Mutations in a minibinder against a flavodoxin family protein

The target was a flavodoxin family protein from Campylobacteraceae.

Target sequence: MKNLVLYDSLTGNTKKVANAIASSLNCDIKGIDEKLNLDDYERVIFGFFVDKGLMSQKAKDIAIKIKDKKVGIFFTLGAEPNSQHADKCKARARDFFEKNSNLVEEIFCSQGAIDPKLIEKMKQIAQNSGQTIEPKREARWSEAASHPDENDLKNAVKAFAKFR

Starting binder sequence: NNYSSVEEIPDEPVKKLAKFYDVPDYENLSASELREKLLEIFLGMSDDEYDFALDMFEGTPVEKLIELLYDKAKELR

Co-folded model of the target and the binder:
């Protein structure tokens, strides 16, 4: 079966995950800005960064062309992969592709880096409002800046290994 | 406590979230007006800003308000 990893990446987070998956499958990899003939592929593994609860509009304009195919989905999000936000994004992504007559065979969420400047801005908002920031919350936000890490890449490879 | 819409959330969580975002004149606005102002904020909100807010208010009634506001903003986009 001929596979394609097709991805949209803004800051490099999604590209790292896409490269790990494509390398493991030894398959073609393309960014959404590249020339593409979808008819060449029986399975598309589509990757995106989360933008307001799903993929960017630019990514949607390409993804809607994926029809009647086997589809894998991966995305990057600052939240933890098992969070409620990640679960909602998974549901939205599944619905988007299934509505276009695709068979969704796998969905994977990888944590991506959060901009440290945004973390500092949000801490300032909390402090100015009189909120106390618990040390465990601060540690969680600081840790997110290191993702995607080697373990995230291993988990992505594992999630799609069945497509080999 | 299992609210299904922003309008069902009690006024106290609404006022607390409005204070957190420093909504102008939040002390004098009605809860209905505050819900509208908060929705405007959430319409422009990034996913990382949303996750921060959820984390700040985890385990409180404000957490559910944040979820409902975000879902409503998503519907309107």
């Amino acid at each position: 079966m001929k596979n394609l990893v097709l991805y949209d990446s803004l800051t490099g987070n999604t590209k790292k995950v896409a490269n790990a998956i494509a390398s493991s499958l030894n398959c073609d990899i393309k960014g959404i800005d590249e020339k593409l003939n979808l008819d060449d592929y029986e399975r598309v593994i589509f990757g995106f960064f989360v933008d307001k609860g799903l993929m960017s509009q630019k990514a949607k304009d390409i993804a809607i062309k994926i029809k009647d195919k086997k589809v894998g989905i991966f995305f990057t999000l600052g939240a933890e992969p098992n969070s409620q936000h990640a679960d909602k994004c998974k549901a939205r992504a599944r619905d988007f592709f299934e509505k276009n007559s695709n068979l969704v065979e796998e969905i994977f969420c990888s944590q991506g880096a959060i901009d440290p400047k945004l973390i500092e801005k949000m801490k300032q908002i909390a402090q100015n409002s009189g909120q106390t920031i618990e040390p465990k919350r601060e540690a969680r936000w600081s840790e997110a800046a290191s993702h995607p890490d080697e373990n995230d890449l291993k988990n992505a490879v594992k999630a799609f290994a069945k497509f080999r | 406590n299992n609210y299904s819409s922003v309008e069902e959330i009690p006024d106290e969580p609404v006022k607390k979230l409005a204070k957190f975002y420093d909504v102008p004149d939040y002390e004098n606005l009605s809860a209905s007006e505050l819900r509208e102002k908060l929705l405007e904020i959430f319409l422009g909100m990034s996913d990382d800003e949303y996750d921060f807010a959820l984390d700040m208010f985890e385990g409180t009634p404000v957490e559910k308000l944040i979820e409902l506001l975000y879902d409503k903003a998503k519907e309107l986009r």

All structures and binding outcomes here were predicted by computation, and none was measured in an assay.

The first variant carried Asp48Tyr, in helix 3 of the binder, where the aspartate had rested against the target's Ile114 and Leu118. The mutation was predicted to be damaging, so the starting design remained the parent sequence. The variant could not be placed reliably on the target, leaving no contacts to interpret. A tyrosine ring may simply have been too large for the space.

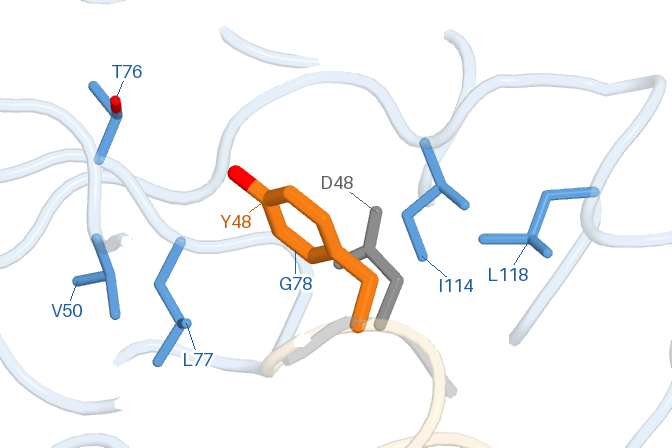
Asp48Tyr laid onto the parent's pose near target Val50, Gly78, Ile114 and Leu118, with the old side chain in gray, the new one in orange and target residues in blue. Dashes in these pictures mark polar contacts in a single prediction; the discussion ignores those that don't recur across predictions.

Phe52Leu, also in helix 3, replaced a ring that lay against target Met122 and Trp141. This was predicted to be highly advantageous, and the variant became the parent sequence. Leucine kept both contacts and also reached target Ile114, Leu118 and Ile119, while binder Phe20 gained contact with target Met122. The smaller, branched side chain probably fitted this hydrophobic pocket better than a flat ring did.

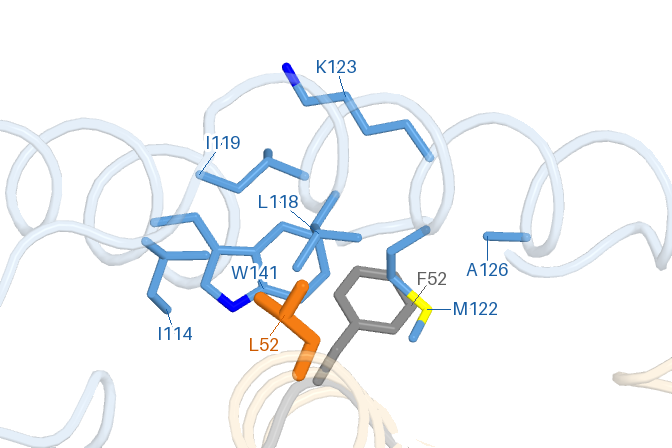
Phe52Leu among target Ile114, Leu118, Ile119, Met122 and Trp141.

Tyr50Leu + Leu52Gly changed that pocket leucine along with a helix 3 tyrosine that leaned on target His85. The pair was predicted to be severely damaging and was dropped. No dependable model of the complex emerged. Glycine would be expected to empty the pocket and destabilize the helix, though its effect could not be separated from the loss of the tyrosine.

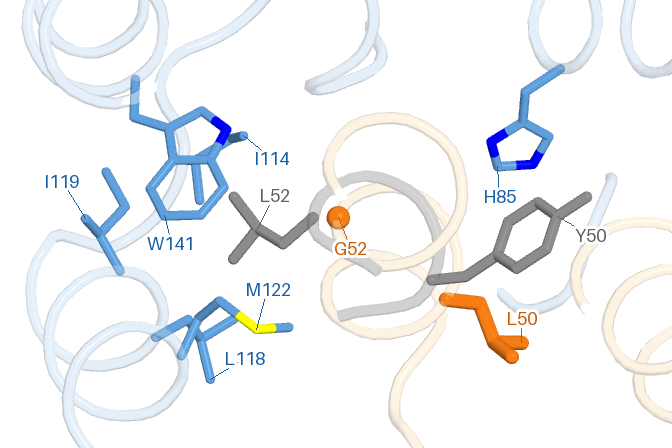
Tyr50Leu + Leu52Gly laid onto the parent's pose, with target His85, Ile114, Leu118, Ile119, Met122 and Trp141.

In helix 2, Ser32Glu altered a residue with no lasting contact with the target. It was predicted to be tolerated, with essentially no change, and the parent sequence kept its serine. The glutamate found no steady partner either, so the added charge was probably too far from the interface to matter.

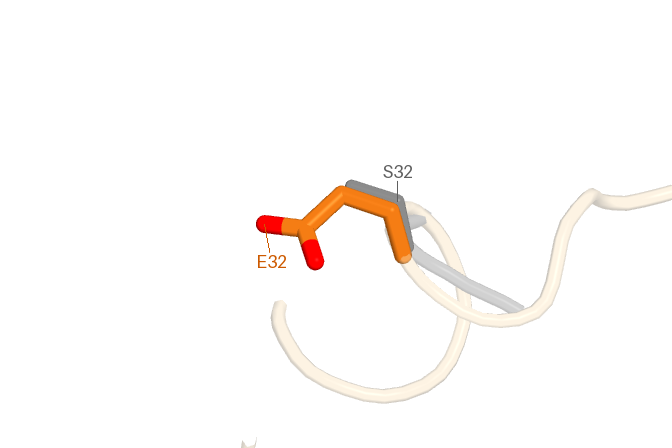
Ser32Glu, with no target residue near enough to be drawn.

Tyr50Asn + Asp71Glu replaced the tyrosine beside target His85 and lengthened a helix 4 aspartate that formed salt bridges with target Lys88 and Arg92. The prediction was strongly damaging, and neither mutation was kept. Asparagine made no lasting contact, glutamate paired only with Arg92, and binder Asp51 stopped packing against His85. Either the looser fit around the histidine or the missing salt bridge could have been responsible.

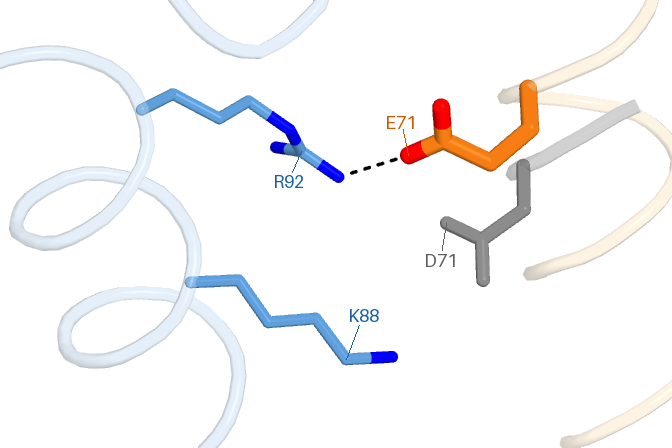
Asp71Glu with target Lys88 and Arg92.

Lys16His changed a helix 1 residue that only grazed target Gln131. The predicted effect was neutral, and the mutation was not carried forward. Histidine formed a hydrogen bond to that glutamine, and binder Met56 traded target Ala126 for Met122 and Trp141. A new hydrogen bond may bring little when both partners must give up water to form it.

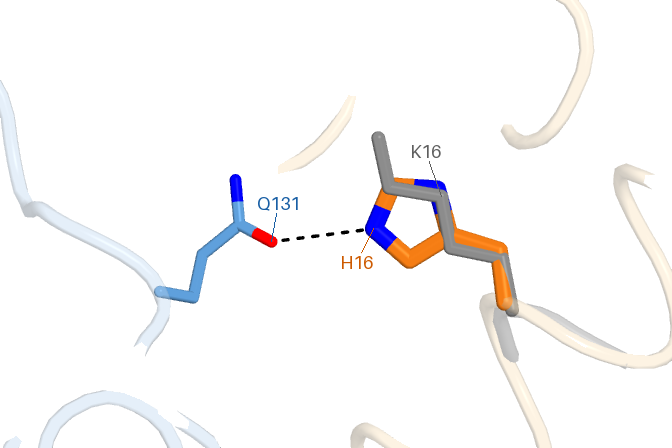
Lys16His beside target Gln131.

Lys74Phe, in helix 4, replaced a lysine that sat against the target's loop residues Lys52 and Gly53. Predicted to be advantageous, it joined the parent sequence. The phenylalanine touched target Gly53 and Arg92, and binder Arg77 no longer held its charge close to target Lys52. The likely explanation was that a neutral ring could pack into this positively charged region without the repulsion a lysine would meet.

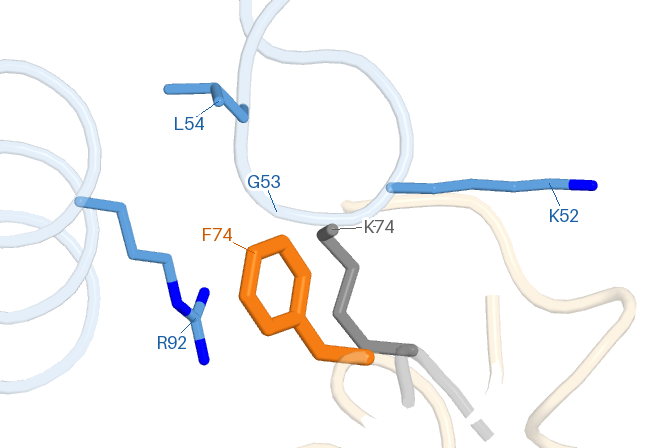
Lys74Phe with target Lys52, Gly53, Leu54 and Arg92.

Glu58Ser + Phe74Lys restored that lysine and removed a loop glutamate, which had formed a salt bridge with target Arg140 and a backbone hydrogen bond to target Arg137. The combination was predicted to be damaging and was set aside. The serine made no stable contact, and the lysine brought its charge near target Arg92. Both mutations plausibly worsened the match with the target's arginines, but the cost of Glu58Ser alone remained unknown.

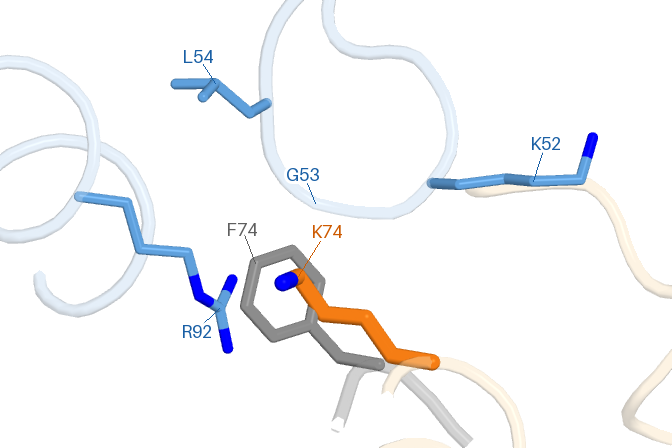
Phe74Lys with target Lys52, Gly53, Leu54 and Arg92.

Ala53Ile + Tyr70Trp enlarged two binder residues. The helix 3 alanine had only brushed target Met122, while the helix 4 tyrosine touched target His85 and hydrogen-bonded to the backbone of target Gly53. The pair was predicted to be advantageous, and both entered the parent sequence. Isoleucine settled against Met122, and tryptophan kept the His85 contact without the hydrogen bond. Binder Asp48 gained a hydrogen bond to the backbone of target Gly78, and binder Asp47 no longer sat near the like charge of target Asp51. Fuller packing and these small shifts may have helped, but neither mutation was tested alone.

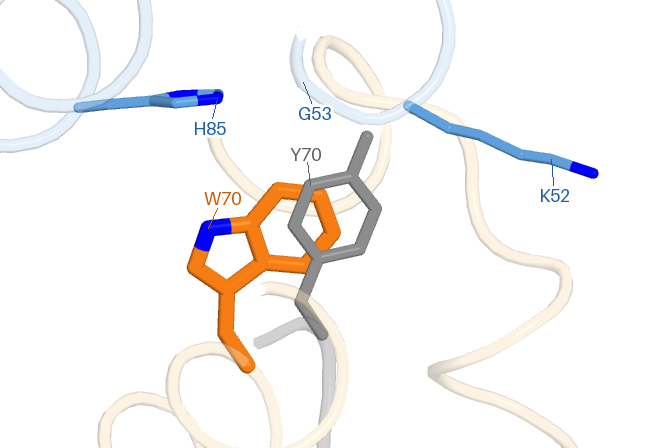
Tyr70Trp near target Lys52, Gly53 and His85.

Leu52Phe put the original ring back where leucine touched five hydrophobic target residues. The reversal was predicted to be damaging, so leucine stayed. Phenylalanine reached target Ile119, Met122 and Trp141 but missed Ile114 and Leu118, again suggesting that shape mattered more than size in this pocket.

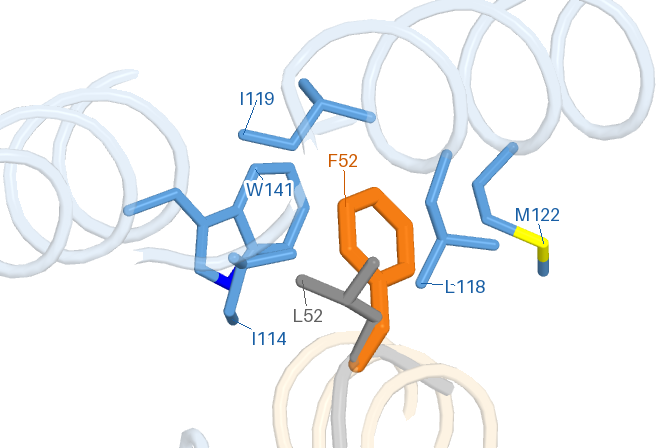
Leu52Phe among target Ile114, Leu118, Ile119, Met122 and Trp141.

Trp70Tyr + Phe74Lys reverted two helix 4 residues, the tryptophan against target His85 and the phenylalanine against target Gly53, Lys88 and Arg92. Together they were predicted to be highly damaging, and the parent sequence was unchanged. Tyrosine regained its hydrogen bond to Gly53, but three pairs of like charges came close: binder Lys74 and target Arg92, binder Arg77 and target Lys52, and binder Asp47 and target Asp51. That repulsion may have outweighed both the hydrogen bond and a recovered salt bridge from binder Asp71 to Arg92.

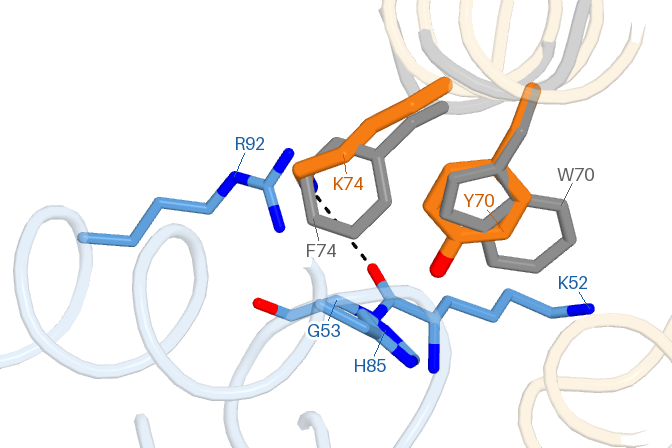
Trp70Tyr + Phe74Lys, with the parent laid onto the variant's pose, near target Lys52, Gly53, His85 and Arg92.

Leu52Trp placed the largest aromatic side chain in the pocket lined by target Ile114, Leu118, Ile119, Met122 and Trp141. A severely damaging effect was predicted, and the variant was discarded. Tryptophan touched only Met122 and Trp141, and binder Phe20 and Met56 lost contacts too. It probably could not enter as deeply as leucine and held its neighbors away from the target.

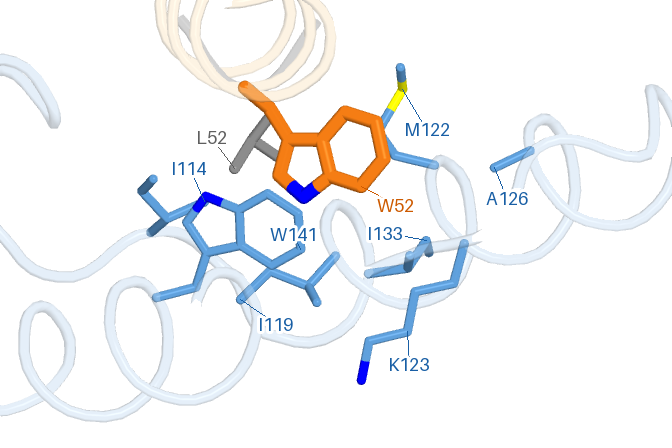
Leu52Trp with target Ile114, Ile119, Met122, Ala126 and Trp141.

Trp70Asn exchanged the ring lying on target His85 for a small polar side chain. It was predicted to be tolerated, with no clear gain or loss, and the parent sequence retained tryptophan. Asparagine only skimmed target Lys88. The tryptophan's packing therefore seemed dispensable, hinting that the earlier gain from Ala53Ile + Tyr70Trp owed more to the isoleucine or to the removal of tyrosine.

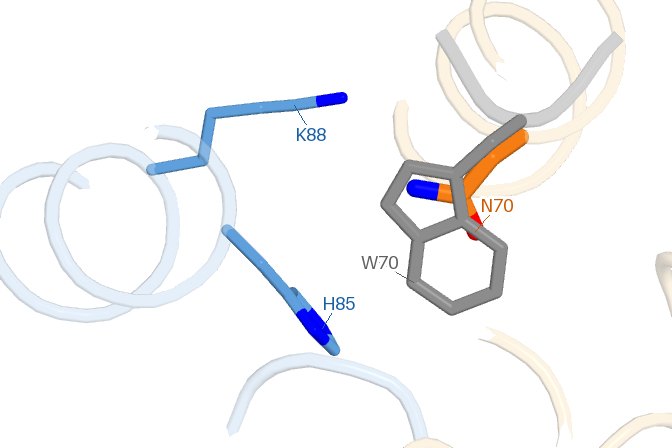
Trp70Asn near target His85 and Lys88.

Leu52Gly + Asp55His changed the pocket leucine and a helix 3 aspartate that formed salt bridges with target Arg137 and Arg140 and a hydrogen bond with target Trp141. This variant was predicted to be very damaging and was not kept. Glycine scarcely reached target Met122 and Trp141. Histidine retained a backbone hydrogen bond to Arg137 and contact with Arg140, but neither salt bridge. The vacant pocket and the lost charge probably both contributed, in unknown shares.

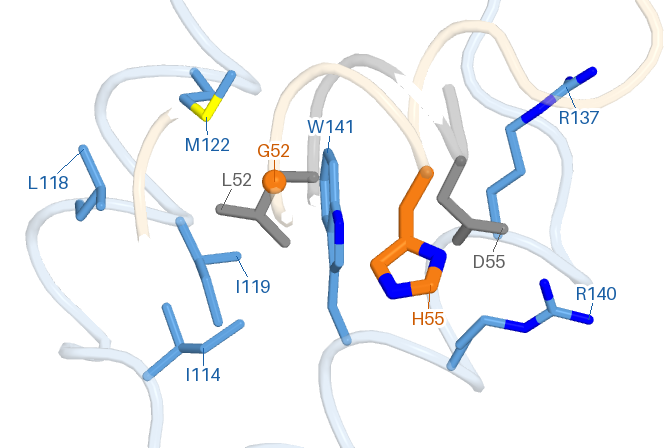
Leu52Gly + Asp55His with target Ile114, Leu118, Ile119, Met122, Arg137, Arg140 and Trp141.

Lys16Thr + Phe57Tyr altered two residues near target Gln131, which the lysine grazed and the helix 3 phenylalanine rested against. Predicted to be damaging, the pair was left out. Tyrosine hydrogen-bonded to the glutamine, while threonine had no steady partner. Binder Phe20 lost contact with Gln131, and binder Glu58 lost its salt bridge with target Arg137. The new bond apparently did not repay these losses, though neither mutation could be singled out.

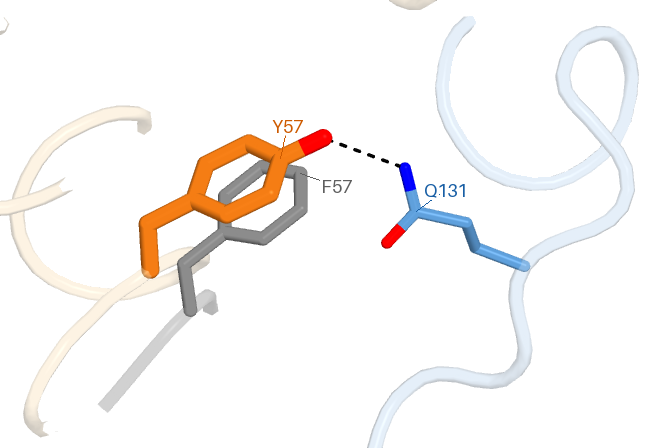
Phe57Tyr beside target Gln131.

The best design overall carried Phe52Leu + Ala53Ile + Tyr70Trp + Lys74Phe. This set was predicted to be highly advantageous relative to the start, and its interface was modelled with confidence.

Final binder sequence: NNYSSVEEIPDEPVKKLAKFYDVPDYENLSASELREKLLEIFLGMSDDEYDLILDMFEGTPVEKLIELLWDKAFELR

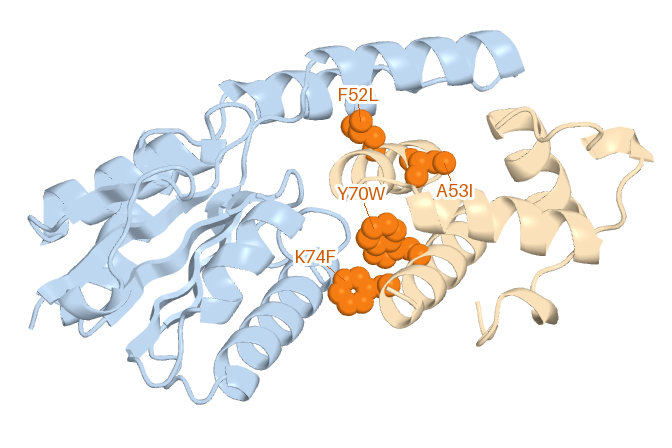
The final complex, with the target in pale blue, the binder in pale orange and the side chains that differ from the start as orange spheres.

Against this target, the predictions favored an interface centered on binder helix 3. At position 52, leucine suited the hydrophobic pocket better than phenylalanine or tryptophan, and both variants with glycine there fared very poorly. Nonpolar binder residues Phe20, Ile53, Met56 and Phe57 covered the adjoining surface around target Met122 and Gln131, while binder Asp47, Tyr50 and Asp51 gathered around target His85. Acidic side chains at binder positions 55, 58 and 71 met target Arg137, Arg140 and Lys88, although these three and Tyr50 were changed only in double mutants.

The predictions also favored a neutral ring at binder position 74, whereas position 70 did not appear to need a ring at all. They argued against positive charge near target Lys52 and Arg92, against bulky aromatics at binder positions 48 and 52, and against counting on an extra hydrogen bond to target Gln131 to improve the design.